Designing a minibinder for a phosphoribulokinase/uridine kinase domain-containing protein

The target is a phosphoribulokinase/uridine kinase domain-containing protein from sordariomyceta.

Target sequence: MKLAREFFAALCSGQPVKVPQYDKSAYSGKGDRVPESQWETVNSPGQPKIQVVIFEGWCVGFRYLSPVEVALKYNAPSRTLHQHDLAHLNYINERLQAYDVITDTFDAFIHIDAENIEWVYDWRLEQEAALRKQTGTGMTDDQVVKFVDAYYPAYELFADRVRNGLFPNKPRCQLRLIVGKDRRVKQTVII

Starting binder, the first parent: MTTKEQIAEFLKSVGISNSNPKVIFLEGFDASEFLEQVVDVFVENDYDFDDDDDDSDSIRLFTK

A model of the two together, with the target as the first chain:
């Protein structure tokens, strides 16, 4: 978090900054961190300045919910929330506040949303089945469902808040592309 | 309008084509396919990629 905050601050001010490399794993415990000496530098003197940054990331746009809101969603019908302890969901929710410093740097949001978020299970199953056909490796159907179950609670907790908009004081800075089951855009909404 | 045209119109209305550094967040299902369309919008408006950023799938950087 501190590294990401410093990166975006330097980048948006036009100062020279090295671009972090975190391409495969969470920055916890496995040691897949790319050495800083291999990071490229942008905004170097004499070079054109960065004018546009496109950032793609899961979870970064999820805004903290009050503990009351988390409890209300936990006690309502859901696919995955009851599989977890409420205390665990509150812990995850609390950690999201650290992302607000990054989310607050965004000027625009393009949100690719689904009419039915449960389709992520079907879509991931299709993706892994195709991978198995091409390479002979990939998750089984049961492994895929367990994999999606691990992150699906975040959609159940936060999707409504994301759909209401990330920019309460900046209207018309969020584009919601609503896709059908075939992954084609059926509707667009500017928030 | 096509999806790419709708994206282009949105980005113009936000002012992304202006001189100030701008951060665009992209999240969702099949985001890589839509990312290509967003990239195309900027390339069509004479923005250039940073040649050395191909190892990161989460960040794309453009100069003009």
């Amino acid at each position: 978090m501190k590294l990401a905050r410093e990166f975006f601050a330097a980048l948006c001010s036009g100062q020279p900054v090295k671009v972090p490399q975190y391409d495969k794993s969470a920055y916890s415990g496995k040691g897949d961190r790319v050495p800083e000496s291999q990071w490229e530098t942008v905004n170097s003197p004499g070079q054109p300045k960065i004018q546009v940054v496109i950032f793609e990331g899961w979870c970064v746009g999820f805004r903290y919910l009050s503990p009351v809101e988390v409890a209300l969603k936990y006690n309502a019908p859901s696919r995955t929330l009851h599989q977890h302890d409420l205390a665990h969901l509150n812990y995850i929710n609390e950690r999201l506040q650290a992302y607000d410093v990054i989310t607050d740097t965004f000027d625009a949001f393009i949100h690719i949303d689904a009419e039915n978020i449960e389709w992520v299970y079907d879509w991931r199953l299709e993706q892994e089945a195709a991978l198995r056909k091409q390479t002979g490796t990939g998750m089984t159907d049961d492994q895929v469902v367990k994999f999606v179950d691990a992150y699906y609670p975040a959609y159940e907790l936060f999707a409504d808040r994301v759909r209401n908009g990330l920019f309460p004081n900046k209207p018309r800075c969020q584009l919601r592309l609503i896709v059908g089951k075939d992954r084609r855009v059926k509707q667009t909404v500017i928030i | 309008m096509t999806t790419k045209e709708q994206i282009a119109e949105f980005l113009k209305s936000v002012g992304i084509s202006n001189s100030n550094p701008k951060v665009i967040f992209l999240e969702g299902f099949d985001a890589s396919e839509f990312l290509e369309q967003v990239v195309d919008v900027f390339v069509e408006n004479d923005y250039d990629f940073d040649d050395d950023d191909d190892d990161s799938d989460s960040i794309r950087l453009f100069t003009k």

All structures and binding effects here come from computation rather than measurement.

Is binding to the target preserved in the Ser19Val + Ile59Leu design?

Prediction: No, it is greatly reduced, and the parent stays. In the parent, loop residue Ser19 only grazes target Gln51, while Ile59 in the third strand rests against target Phe7 and Phe55. Leucine branches differently and may fit these rings poorly, but the design cannot be placed reliably, so the cause remains open.

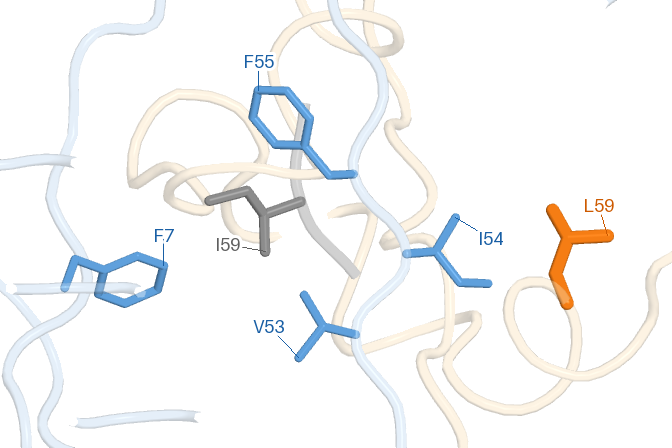
Ile59Leu on the parent's pose near target Phe7 and Phe55, with the old side chain gray, the new one orange and target residues blue. The close-ups each come from a single predicted structure, whose polar contacts are dashed; the text goes by what most predictions agree on, which may be fewer bonds.

Gain, loss or no change from Ile24Val + Asp50Ser?

Prediction: Essentially no change, so the parent stays. In the binder's first strand, Val24 keeps the backbone hydrogen bonds to target Val53 and Phe55 but no longer reaches Ile110. In the second strand, Ser50 removes a negative charge near target Glu40. Lost packing and relieved repulsion may cancel.

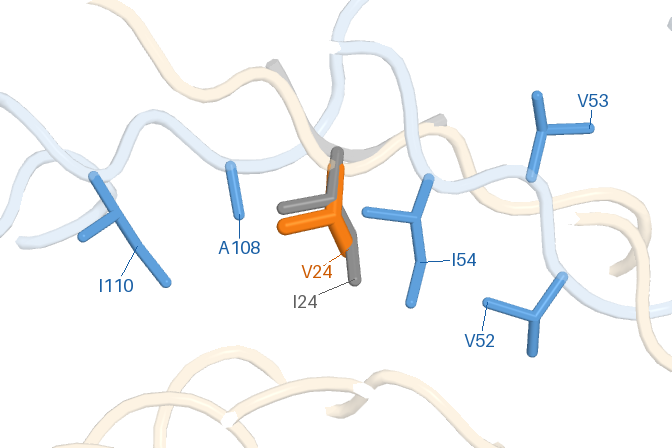
Ile24Val beside target Val53, Ala108 and Ile110.

Does binding go down after Phe25Gly?

Prediction: No, it goes up, and this design becomes the parent. Phe25, in the binder's first strand, lies among target Phe55, Val60, Phe106, Phe109 and Leu166. Glycine gives up that packing but keeps the backbone hydrogen bonds to target Ala108 and Ile110. Binder Val23, Leu26 and Glu27 gain contacts with target Thr105, Glu56 and Cys59, respectively, suggesting that glycine lets the strand settle better.

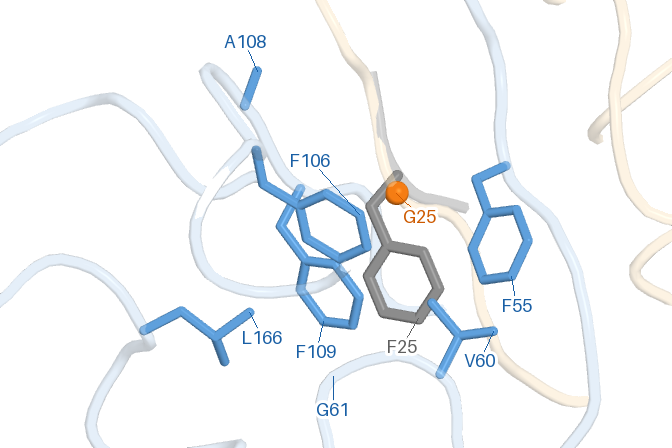
Phe25Gly among target Phe55, Val60, Phe106 and Phe109.

Does the Pro21Val + Lys22Gly design preserve binding?

Prediction: No, binding falls sharply, and the pair is dropped. Binder Pro21 touches target Cys12, and Lys22 begins the first strand with backbone hydrogen bonds to target Gln51 and Val53. Their replacements merely brush Gln51, the binder shifts, and its Val23 loses a backbone bond to target Asp107. Added flexibility may loosen the strand's entry.

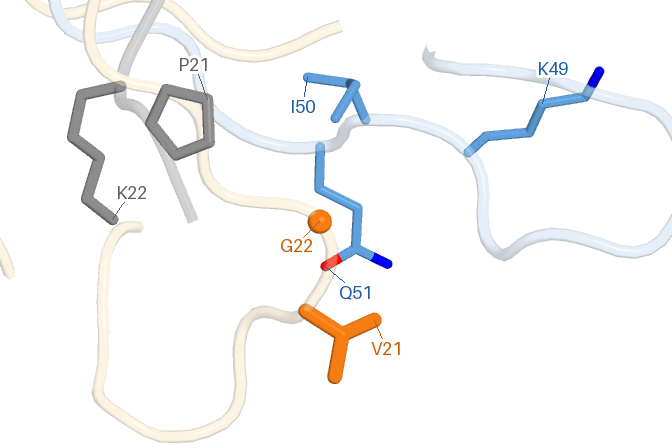
Pro21Val + Lys22Gly near target Lys49, Ile50 and Gln51, with the parent laid onto the new pose.

Is Ile24Val + Phe34Met a gain, a loss or neither?

Prediction: A large loss, so the parent stays. Binder Val24 retains its backbone bonds and contact with target Ile110, but loses Ala108. In the second helix, Phe34 meets target Ile112, Leu177 and Val185, whereas methionine reaches only Ile112. A broad ring plausibly covers this hydrophobic patch better, though neither substitution is tested alone.

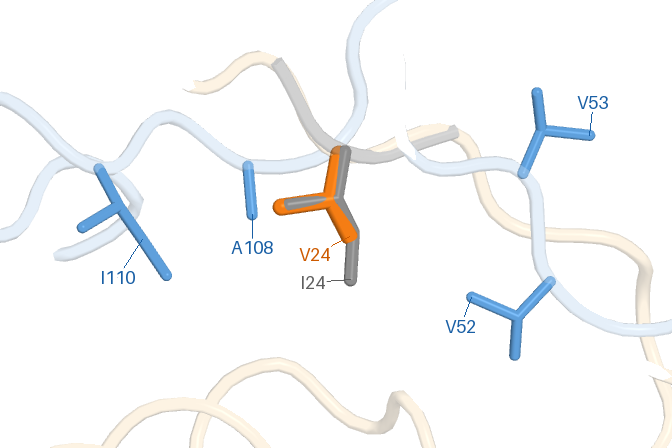
Ile24Val near target Val52, Val53, Ala108 and Ile110.

After Thr3Ser + Lys64Leu, does binding weaken?

Prediction: Yes, severely, and neither is kept. Thr3 in the binder's first helix leans on target Val185, while terminal Lys64 skims target Pro48, Lys49 and Gln51. The substitutions remove a methyl group and a charge, and no dependable pose emerges. These modest contacts do not explain so large a loss.

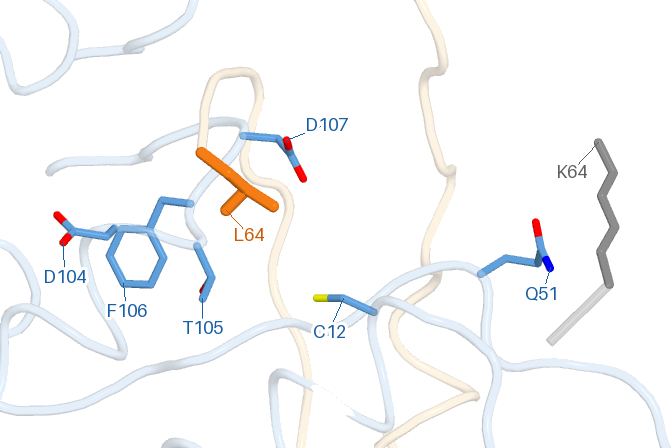
Lys64Leu on the parent's pose, with target Cys12, Gln51 and Asp107.

Is binding preserved with Gln6Trp + Asp57Tyr?

Prediction: Yes, essentially preserved, and the parent remains. Binder Trp6 still lies against target Thr188 but lacks glutamine's hydrogen bond to it. In a binder loop, Tyr57 trades a salt bridge with target Lys24 for packing against Phe55, Gly57 and Val60. The new packing may offset the lost polar bonds.

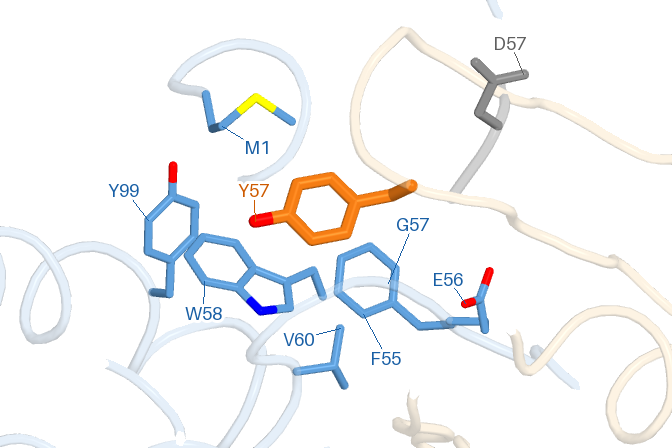
Asp57Tyr near target Phe55, Gly57 and Val60, with the parent laid onto the new pose.

Gain, loss or no change from Gln6Lys?

Prediction: A large loss, so Gln6 stays. This first-helix glutamine hydrogen-bonds to target Thr188, while the lysine design has no trustworthy placement. Tryptophan also lacks that bond yet is tolerated alongside Asp57Tyr, so the positive charge may be the greater problem.

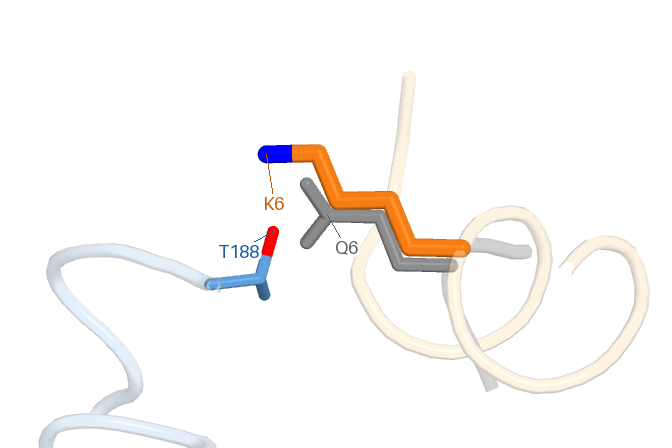
Gln6Lys beside target Thr188.

Does binding drop after Val14Arg + Phe62Ile?

Prediction: Yes, steeply, and both are discarded. Binder Val14 sits against target Ala108, and Phe62 in the third strand covers target Val52 and Ile54. A long charged side chain or the loss of a ring could disrupt these nonpolar contacts, but without a reliable pose neither can be singled out.

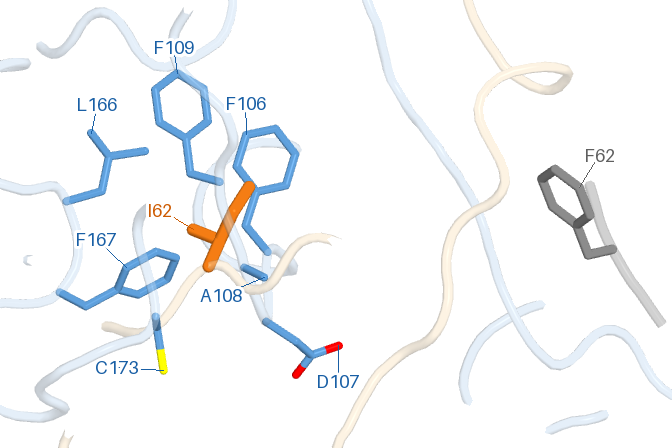
Phe62Ile on the parent's pose, with target Phe106, Ala108 and Phe109.

Is binding preserved in the Gly25Ala design?

Prediction: No, it is greatly reduced, and glycine stays. Binder Gly25 pairs through its backbone with target Ala108 and Ile110, whereas the alanine design finds no convincing pose. Glycine's backbone freedom may matter. Size alone cannot explain the result, since the starting binder accommodates phenylalanine here.

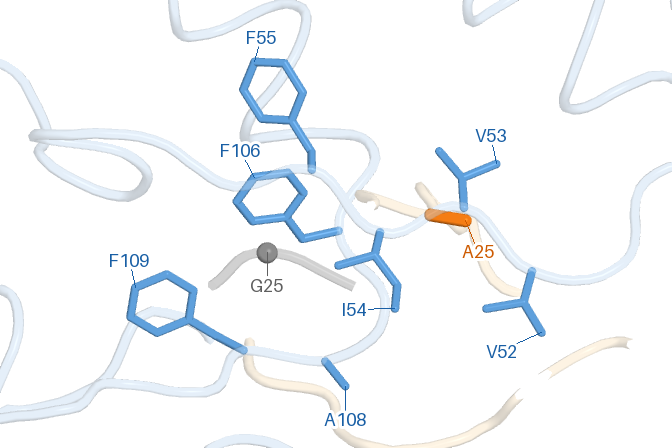
Gly25Ala on the parent's pose, near target Phe55, Ala108 and Phe109.

Does Phe10Met + Glu27Trp bring a gain, a loss or no change?

Prediction: A loss, so the parent stands. In the binder's first helix, Met10 keeps contact with target Ala108, Ile110 and Leu175 but misses Cys173, Gln174 and Ile190. Binder Trp27 reaches target Trp58, His111 and Tyr155 but forfeits glutamate's hydrogen bond to the target's Cys59 backbone. Either the thinner packing or the missing bond could be responsible.

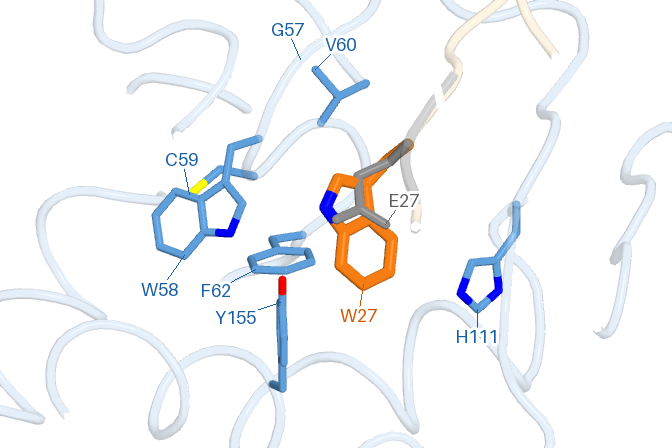
Glu27Trp among target Trp58, Cys59, His111 and Tyr155.

After Lys22Leu + Asp52Phe, does binding go down?

Prediction: No, it rises, making this the new parent. Binder Leu22 keeps lysine's backbone bonds to target Gln51 and Val53 and its contact with Asp107. In the second strand, Asp52 hardly reaches target Gln21, whereas Phe52 lies against target Val19, Gln21 and Glu40. Binder Asp57 loses its salt bridge to target Lys24. Added nonpolar contact may outweigh that loss, though the substitutions' shares are unknown.

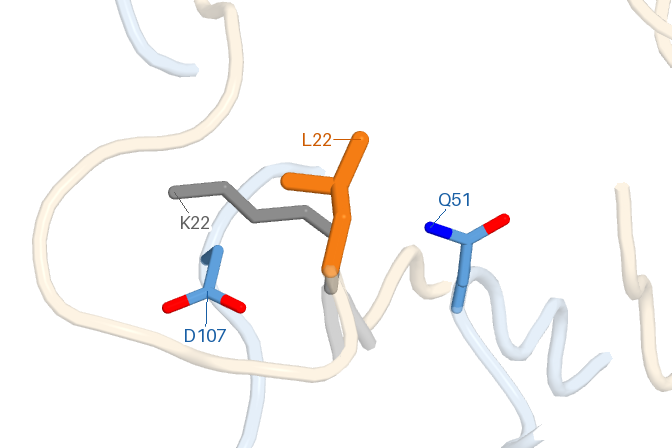
Lys22Leu beside target Gln51 and Asp107.

Does binding hold up with Phe29His + Asp57Asn?

Prediction: It holds and improves, and both loop substitutions carry forward. Binder His29 keeps the backbone bond to target Ile112 and contacts with Trp123 and Tyr155, while releasing Ile117 and Val120. Binder Asn57 stays against target Phe55 and adds a hydrogen bond to the target's Glu56 backbone. A neutral amide may suit this acidic neighbor, or a smaller, more polar ring may fit better.

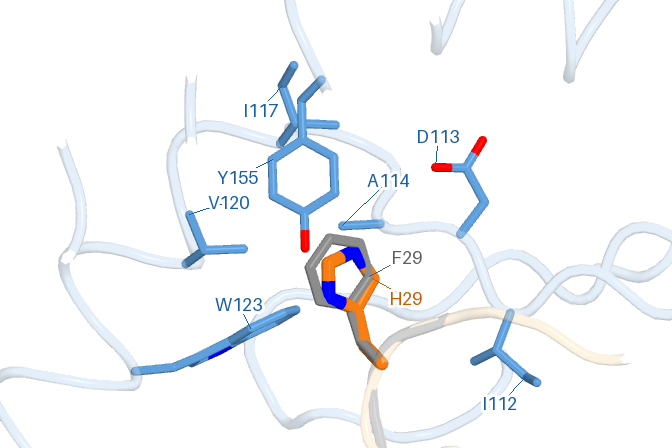
Phe29His among target Ile112, Val120, Trp123 and Tyr155.

Gain, loss or no change from Gly25Phe + Ser56Asp?

Prediction: A loss, and the parent is retained. Binder Phe25 regains contact with target Phe55, Phe106 and Phe109, but binder Glu27 loses its hold on target Cys59 and Val60. Binder position 56 only skirts target Glu56 either way. The ring may displace the strand, consistent with Phe25Gly, although the added negative charge could contribute.

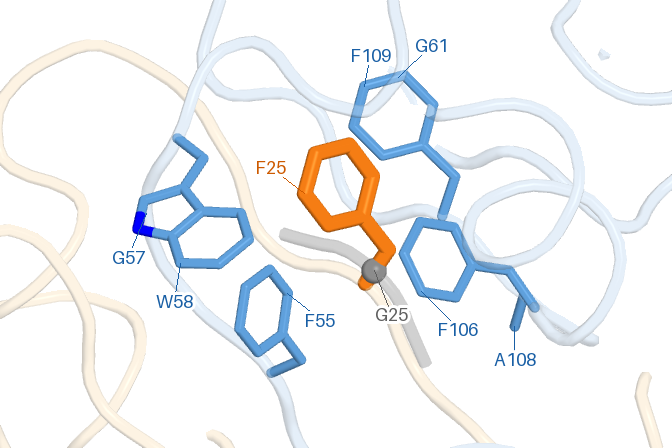
Gly25Phe among target Phe55, Gly61, Phe106 and Phe109.

Does binding fall after Glu27Arg + Leu61His?

Prediction: No, it stays about level, and the pair is not adopted. Binder Arg27 hydrogen-bonds to target His111 and the Trp58 backbone instead of Cys59. In the third strand, His61 gains target Phe7 and Val19 but loses Val53. Meanwhile, binder His29 loses its backbone bond to target Ile112, so the exchanges may balance.

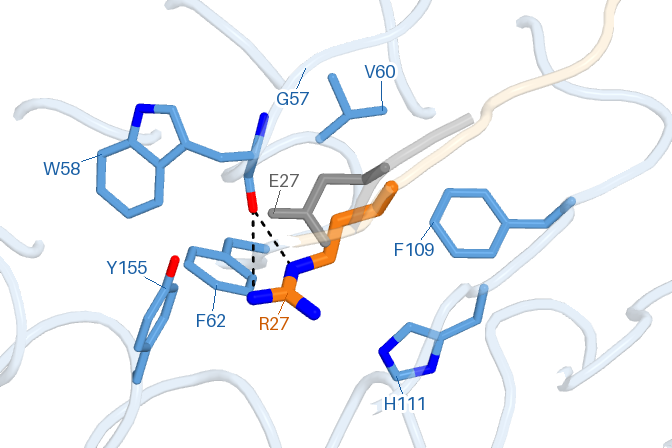
Glu27Arg among target Trp58, Val60, Phe109 and His111.

The best design carries Lys22Leu + Phe25Gly + Phe29His + Asp52Phe + Asp57Asn and is predicted to bind far better than the start: MTTKEQIAEFLKSVGISNSNPLVIGLEGHDASEFLEQVVDVFVENDYDFDDFDDDSNSIRLFTK

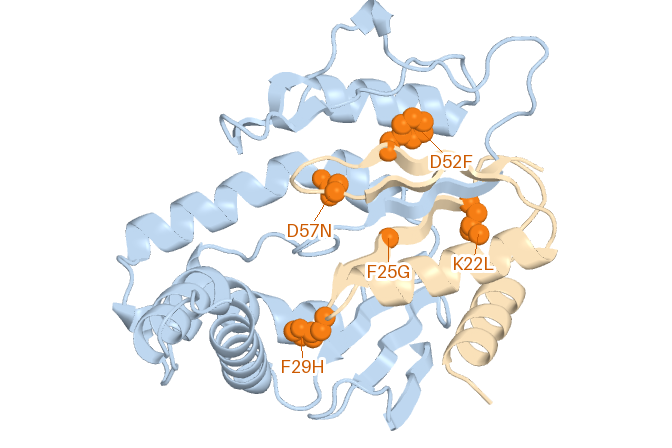
The final complex, with the target pale blue, the binder pale orange and side chains that differ from the start as orange spheres.

The predictions favor a binder whose strands pair with the target's backbone: binder residues 22 to 27 with target stretches Gln51 to Gly57 and Asp107 to Ile112, and binder residues 58 to 62 with target Gln51 to Glu56. Glycine at binder position 25 is the one benefit shown in isolation. Around these strands, the favored designs retain aromatic Phe10, Phe34 and Phe62 and branched Val14 and Ile59 against nonpolar target surfaces, with Gln6 and Glu27 supplying hydrogen bonds. Hydrophobic Leu22 with Phe52, and polar His29 with Asn57, are favored as pairs.

In the binder, the predictions argue against alanine or phenylalanine at position 25 and lysine at position 6. Less certainly, because the evidence comes from paired substitutions, they discourage loosening positions 21 and 22, putting a charge at 14, or removing the rings at 10, 34 and 62.